Interviewer: The target is a YgjP-like metallopeptidase domain-containing protein from Candidatus Nitrosarchaeum limnium, possibly one domain of it: MPYLGKNYDLKIMLSDYQNSILFTNNEFQVTVTRKKPSKKAIEEIYQNWLLESARKLFQNKTKKLAKKLSISQPKIIIKNLKNKWGSITANNIVTLNQNLAKAPSDVIDYVILHELCHVKIKEHDHHFWNYVKKFMPNYHDKVRWLELHSKQIV

The starting binder is a nanobody of 121 residues: EVQLVESGGGLVQAGGFLRLSCELRGSFFDYFAMAWFRQAPGKEREFVAGMTASGKSKEFVKGRFTISRDNAKSTVYLQMSSLKPEDTAIYFCARQSPLGYGWSPESFDYWGRGTQVTVSS

Predicted starting complex, target first:
Amino acid sequence: MPYLGKNYDLKIMLSDYQNSILFTNNEFQVTVTRKKPSKKAIEEIYQNWLLESARKLFQNKTKKLAKKLSISQPKIIIKNLKNKWGSITANNIVTLNQNLAKAPSDVIDYVILHELCHVKIKEHDHHFWNYVKKFMPNYHDKVRWLELHSKQIV
Amino acid sequence: EVQLVESGGGLVQAGGFLRLSCELRGSFFDYFAMAWFRQAPGKEREFVAGMTASGKSKEFVKGRFTISRDNAKSTVYLQMSSLKPEDTAIYFCARQSPLGYGWSPESFDYWGRGTQVTVSS
Repeated sequence: MPYLGKNYDLKIMLSDYQNSILFTNNEFQVTVTRKKPSKKAIEEIYQNWLLESARKLFQNKTKKLAKKLSISQPKIIIKNLKNKWGSITANNIVTLNQNLAKAPSDVIDYVILHELCHVKIKEHDHHFWNYVKKFMPNYHDKVRWLELHSKQIV
Repeated sequence: EVQLVESGGGLVQAGGFLRLSCELRGSFFDYFAMAWFRQAPGKEREFVAGMTASGKSKEFVKGRFTISRDNAKSTVYLQMSSLKPEDTAIYFCARQSPLGYGWSPESFDYWGRGTQVTVSS
């Protein structure tokens, strides 16, 4: 199960009471009420955990990066987007793909930084990329990572 | 302003060849995946071929259509061979959004006006 750029083992346990999931000891511990849970059931439990983890993670990162850019923290929406890692509206509402939580921490920082830079510069021209480079000089490595690994984490 | 300018379309007999070109103007080219889509009358726009910024290609019409790019000219090409009447369509060049992925139209932020390809039987 991928999280923060690493792939972790899955341990399945039984319970009479409820399904649950815990990320601890560098593994996902999934408790299920059925002896032979389907792959889809396990995937749903993991995806719900990933969404809740992404909410906490992305809000925290956005707060820190907005401070670095000296801008007000925008509203963040987290979804399972199709075909995009993030987007921003004309009213500076940022939407981030929940599957981005599977990427390394510094790649997540790049995507958030990218969207926050649009608060100042709307077009993807040379001014925009110079602005991104000011805060993340190695951003090209993060673009490269997303290009190479998008199939694996969507 | 960002513009995509297609050229190279036209009328060709079945079995013929065409090379489409698309120049990206007003934007940095080297960081972007580029793609060709086509739309026949009354049909949905469909993926034809794409090339990542790193030069990896995907072609829906294997063996007949080949995508390539020339970063020095900010240009992507579609080499079309063994053309069939069912290839008749408007061919659109598109640039993928910096945070887009996959080859669905929704991941592309700029589109050319298109160039007509007509294949006569």

Where do they meet?

Designer: With each chain numbered sequentially, not by an antibody scheme, the binder's CDR3 places L99 among the target's G86, Y110, V111, H114 and E115. Beside it, binder P98 rests against target H114, H124 and W129, while binder Y101 lies along the target loop from L81 to W85. CDR1 meets the target's helical residues W129 and H140, and CDR2 hydrogen-bonds to target E147. All the structures and outcomes here are model predictions, untested by experiment.

Interviewer: Call the best design so far the reference. Following L99->E, how does the binder compare with it?

Designer: It is predicted to bind far worse. The leucine packs against target Y110, V111 and H114 while its backbone hydrogen-bonds to that of W85. The mutant has no reliable pose, but a negative charge probably suits this partly nonpolar pocket poorly, especially beside target E115.

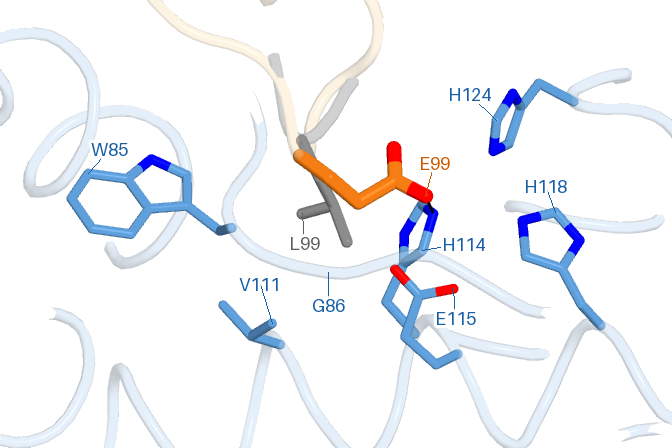
L99->E near target W85, H114 and E115, with the old side chain gray, the new one orange and target residues blue. Throughout, dashed lines are the polar contacts of just the one model drawn; the discussion ignores those that don't recur across predictions.

Interviewer: How would Y101->N change engagement with the target?

Designer: It greatly weakens predicted engagement. The tyrosine lies against target N83, K84, W85, S150 and V154, and hydrogen-bonds to N97 and the L81 backbone. Asparagine is presumably too small and polar to cover that surface, though its own placement is uncertain.

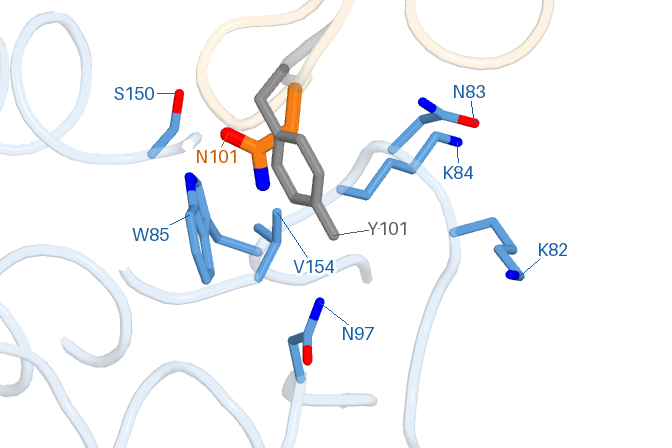
Y101->N laid onto the reference pose, near target N83, W85 and N97.

Interviewer: Where does S54->A/L99->D land relative to the reference?

Designer: Far below it in the predictions, with no dependable binding arrangement. Alanine removes the CDR2 hydroxyl that bonds to target E147, and aspartate brings charge to the leucine's pocket. The glutamate mutant makes position 99 the likelier cause, but the effects aren't separated.

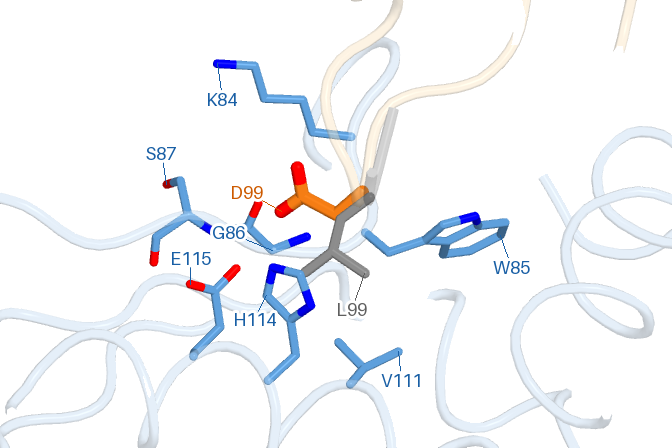
L99->D laid onto the reference pose, near target V111, H114 and E115.

Interviewer: Imagine a binder differing only by Y101->W. How would its affinity compare?

Designer: Predicted affinity is roughly unchanged, so the reference stays. Tryptophan gives up the bonds to target L81 and N97, but keeps the packing and the backbone bonds to N83, and reaches K82. Binder S27 also gains a bond to the target's H124 backbone. An aromatic face may matter more here than the hydroxyl.

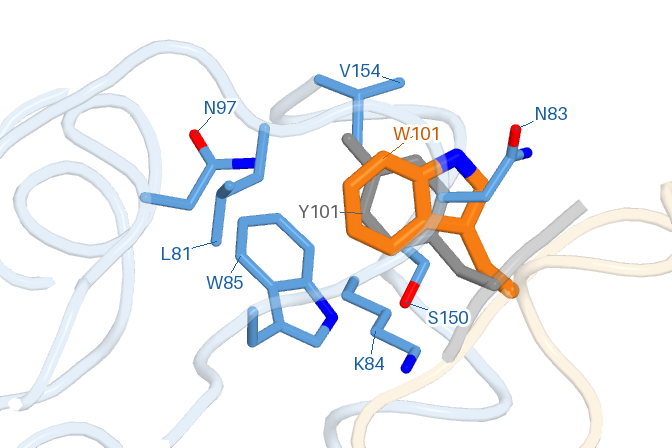
Y101->W beside target L81, N83, W85 and N97.

Interviewer: How does L99->Y change affinity?

Designer: It is expected to lower it sharply. No trustworthy pose replaces the leucine's fit against target V111 and H114. I infer that a long, rigid ring with a polar tip fits poorly where a compact branched chain sits.

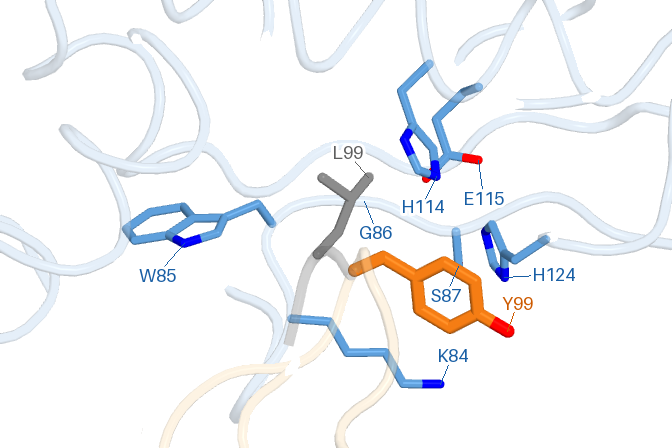
L99->Y laid onto the reference pose, near target W85, H114 and E115.

Interviewer: After S27->L/L99->T, how well does the mutant bind?

Designer: Far worse than the reference, the model predicts, and its position on the target is unclear. S27 in CDR1 only grazes target H124, whereas L99 is well surrounded. The shorter, more polar threonine may underfill that pocket, though either replacement could contribute.

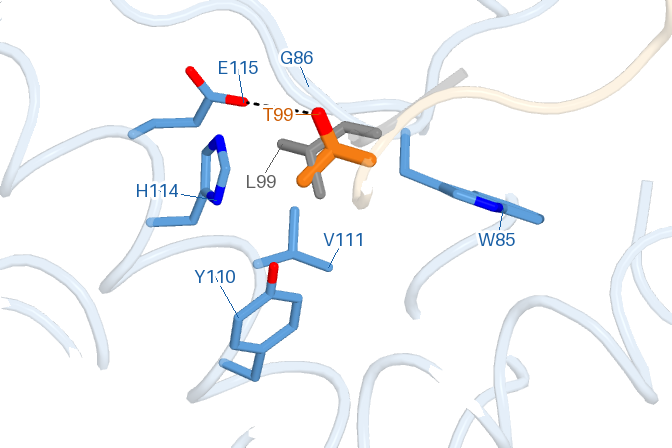
L99->T among target Y110, V111 and H114.

Interviewer: What would L99->W/Y101->E do to engagement?

Designer: Modelled engagement is much weaker. One replacement puts a bulky ring where leucine meets target H114, and the other swaps the aromatic face along target K84 and W85 for a carboxylate. Both plausibly hurt, but there is no credible pose to show how.

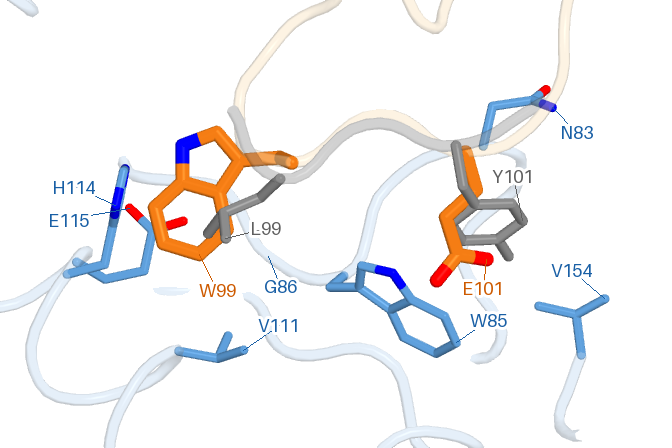
L99->W/Y101->E laid onto the reference pose, near target N83, W85 and H114.

Interviewer: Where does the Y101->F mutant land?

Designer: Above the reference in predicted binding, so it becomes the new reference. Phenylalanine loses the bonds to target L81 and N97, yet packs against K82, N83, K84, W85 and V154 and keeps the backbone pairing with N83. Perhaps the hydroxyl's bonds don't repay the cost of taking it out of water.

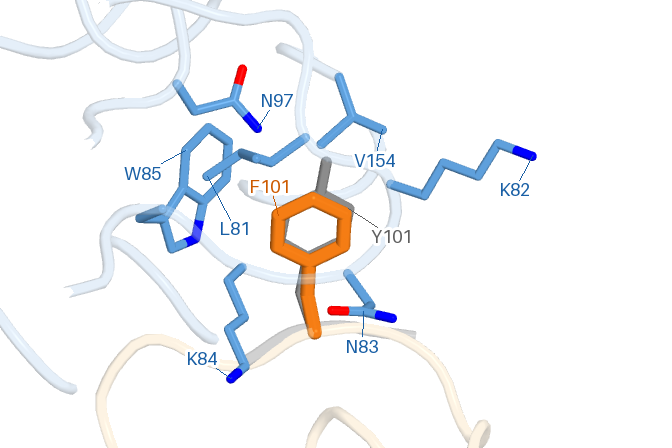
Y101->F beside target K82, N83, W85 and V154.

Interviewer: Suppose that reference changes only by F32->V/P98->L. How does affinity compare?

Designer: Computed affinity is much lower. In CDR1, F32 leans on target W129, while valine finds no lasting contact. Leucine at 98 keeps the proline's partners, target H114, H124 and W129, but the reference's bond from binder D109 to H124 disappears. Binder F101 gains contact with target S150, apparently too little to compensate. Neither replacement can be blamed alone.

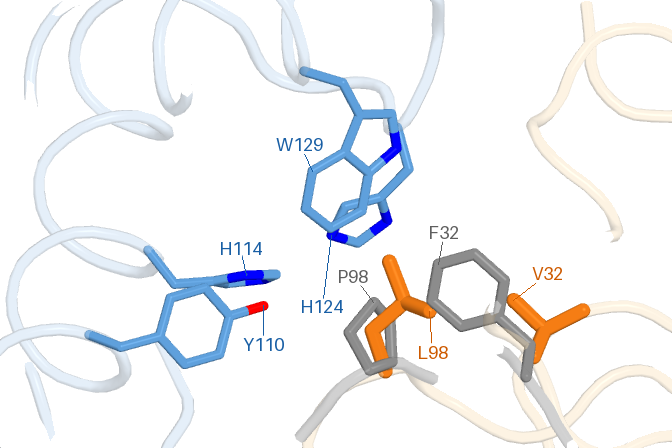
F32->V/P98->L near target H114, H124 and W129.

Interviewer: What does L99->G/D109->A do to affinity?

Designer: It likely lowers it greatly, according to the model, which finds no convincing pose. Glycine leaves no side chain to lie against target V111 and H114, and alanine cannot make the hydrogen bond from CDR3's D109 to target H124. Either loss could matter.

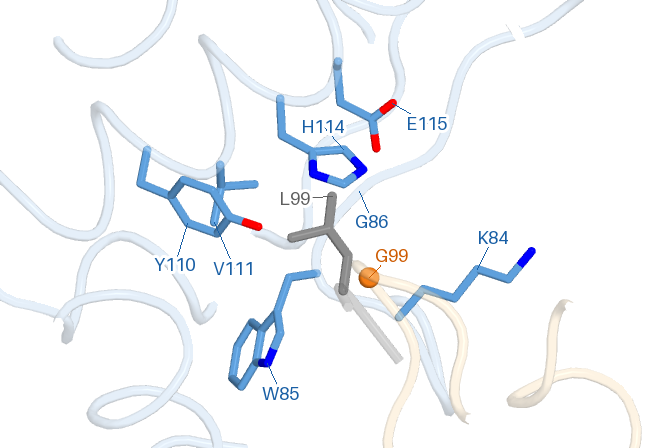
L99->G laid onto the reference pose, near target Y110, V111 and H114.

Interviewer: Following P98->G, how does the binder compare?

Designer: It is predicted to bind worse than the reference. The proline's packing against target H114, H124 and W129 dwindles to a light touch on the histidines. Binder L99 loses target Y110, and binder D109 loses its bond to H124. Binder Y31, F32 and F101 pick up target W129, H124 and S150 respectively, seemingly without making up the difference.

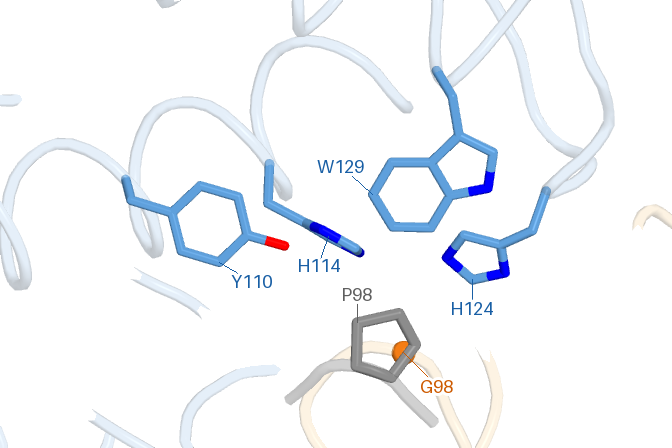
P98->G near target Y110, H114, H124 and W129.

Interviewer: How would F101->L/D109->L alter engagement?

Designer: It weakens it severely in the prediction, leaving no well-defined complex. The flat ring along the target's K82 to W85 stretch goes, as does the carboxylate that bonds to target H124. Hydrophobicity alone may not suffice at 101, but the second replacement clouds that reading.

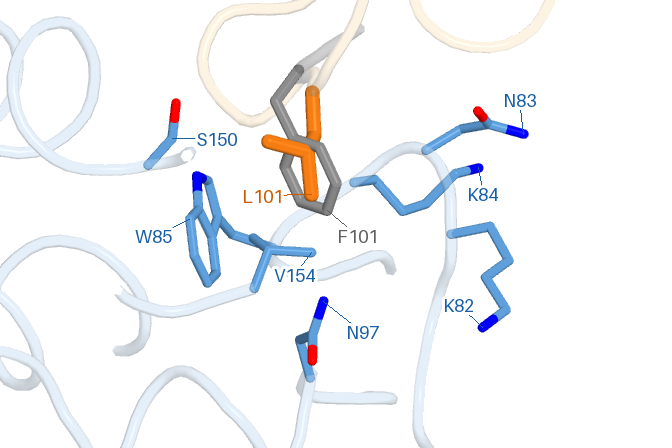
F101->L beside target N83, K84, W85 and V154.

Interviewer: Where does G26->S/F101->W fall relative to the reference?

Designer: Below it, as modelled. G26 in CDR1 brushes target H126, and serine holds no steady contact. Tryptophan keeps most of the phenylalanine's partners, but the binder shifts. Its Y31, F32 and T52 lose their respective interactions with target H140, W129 and E147, while new ones form around target E123 to D125, including a salt bridge from binder R95. The result fits tryptophan only matching tyrosine earlier, though serine may contribute.

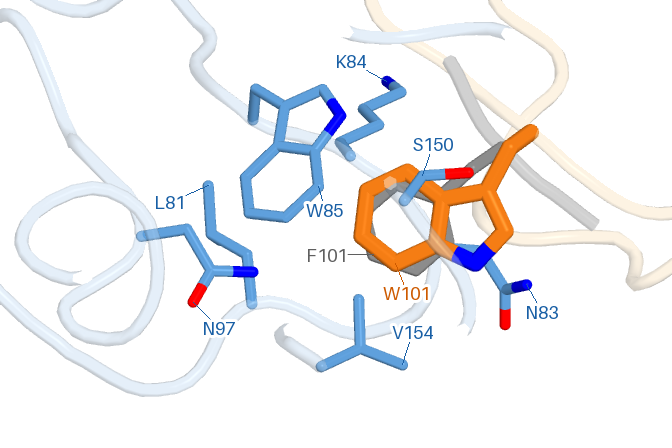
F101->W beside target N83, W85, S150 and V154.

Interviewer: Picture the reference with just F28->L/P98->W. What of its affinity?

Designer: Expected affinity is far lower. F28 in CDR1 rests against target H126 and W129, and binder P98 also meets W129. Shrinking one side chain while greatly enlarging the other may spoil that shared fit, but the mutant's pose is too uncertain to tell.

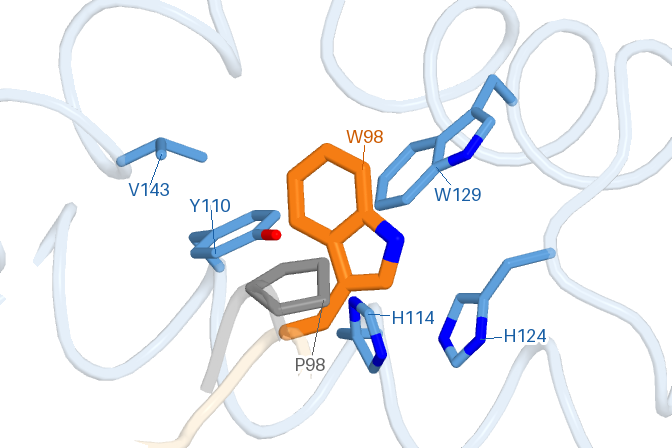
P98->W near target H114, H124 and W129.

Interviewer: How does Y31->T/A53->G change affinity?

Designer: It is predicted to raise it, and both replacements enter the reference. Threonine in CDR1 keeps the tyrosine's contact with target H140. In CDR2, alanine only skims target E147, whereas glycine offers it a backbone hydrogen bond. Binder S107 also comes against target N83. Smaller residues may let these loops settle against the helix, but neither earns the credit alone.

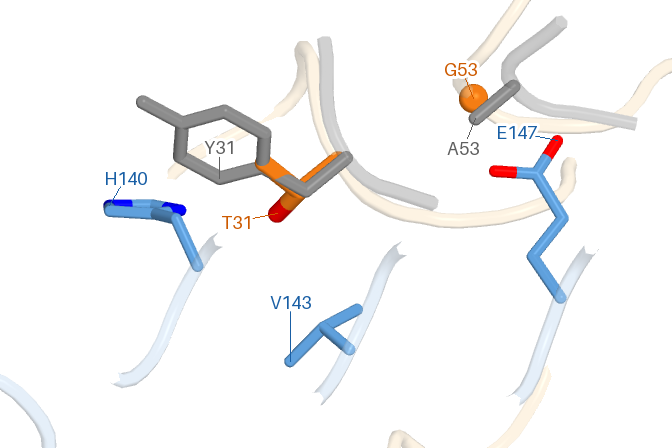
Y31->T/A53->G beside target H140, V143 and E147.

Interviewer: Following P98->G in this reference, how does binding compare?

Designer: It is predicted to be better, and this mutant becomes the reference. Glycine again trades the proline's packing for faint contact with target H114 and H124, and binder S107 leaves target N83. This time, however, binder G26 and S27 form backbone hydrogen bonds to target H126, and S27 lies against D125. The same replacement hurts before Y31->T/A53->G, so those changes perhaps let CDR1 use the freed room.

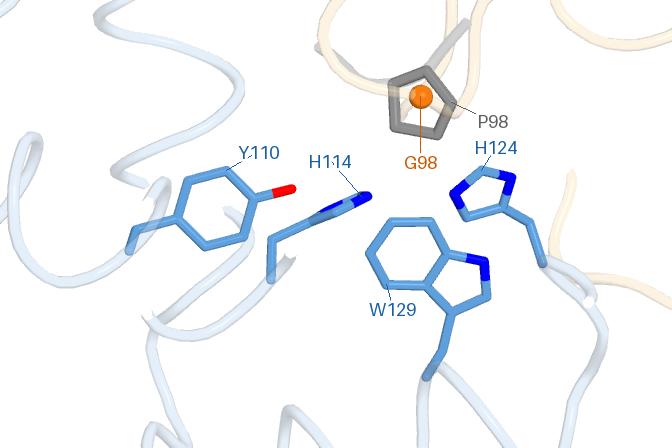
P98->G beside target H114, H124 and W129.

Interviewer: How would G53->R affect engagement?

Designer: Computed engagement is far weaker. Glycine makes only glancing contact with target E147 in this reference, while arginine bonds to H140, lies against V143 and reaches E147 through its backbone. Binder R95 and S107 gain contacts too. However, binder T31 and F32 lose target V143, and S27 loses D125, which suggests that arginine crowds out CDR1.

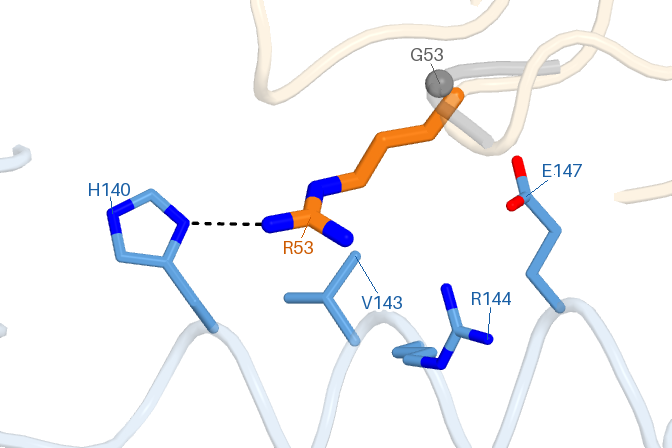
G53->R near target H140, V143, R144 and E147.

Interviewer: Where does L99->E land against the current reference?

Designer: Far below it in predicted binding. Glutamate keeps the backbone pairing with target W85 and hydrogen-bonds to H114, but loses the leucine's packing with W85, G86, Y110 and V111, and sits close to negatively charged E115. Binder F32 also loses target V143. Lost packing and charge repulsion probably outweigh new bonds from binder R95 and G98.

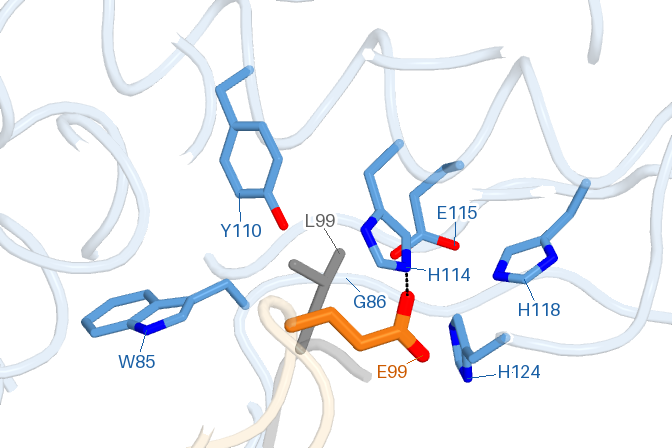
L99->E among target W85, H114, E115 and H118.

Interviewer: Which design is best overall?

Designer: The one carrying Y31->T/A53->G/P98->G/Y101->F. Its interface is confidently modelled, and it is predicted to bind far better than the start: EVQLVESGGGLVQAGGFLRLSCELRGSFFDTFAMAWFRQAPGKEREFVAGMTGSGKSKEFVKGRFTISRDNAKSTVYLQMSSLKPEDTAIYFCARQSGLGFGWSPESFDYWGRGTQVTVSS

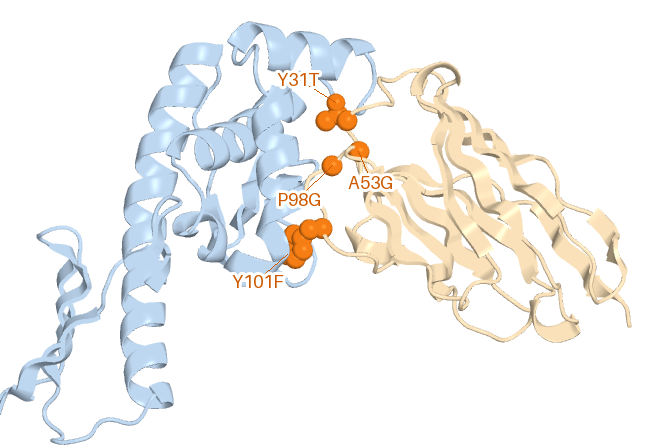
The whole final complex, with the target pale blue, the binder pale orange and side chains that differ from the start as orange spheres.

Interviewer: What does this target want from a binder?

Designer: The predictions favor hydrophobic anchors in CDR3. At 99 they favor leucine, packed against target Y110, V111 and H114, with its backbone paired to W85. At 101 they favor an aromatic ring along the target's K82 to W85 loop, phenylalanine ahead of tyrosine or tryptophan.

Around those anchors, the favored design is small at 31, 53 and 98, with glycine at 98 helping only once T31 and G53 are present. It keeps binder F28 and F32 against target W129, binder T52 and S54 bonded to target E147, and binder D109 and Y110 bonded to target H124 and E123, though no mutant isolates their contributions.

The predictions argue against acidic or bulky aromatic residues at 99, a small polar residue at 101 and arginine at 53. Larger residues at 98 also fare badly, although they appear only in paired replacements. Extra hydrogen bonds are no guarantee of better predicted binding here, particularly when they come at the expense of existing packing.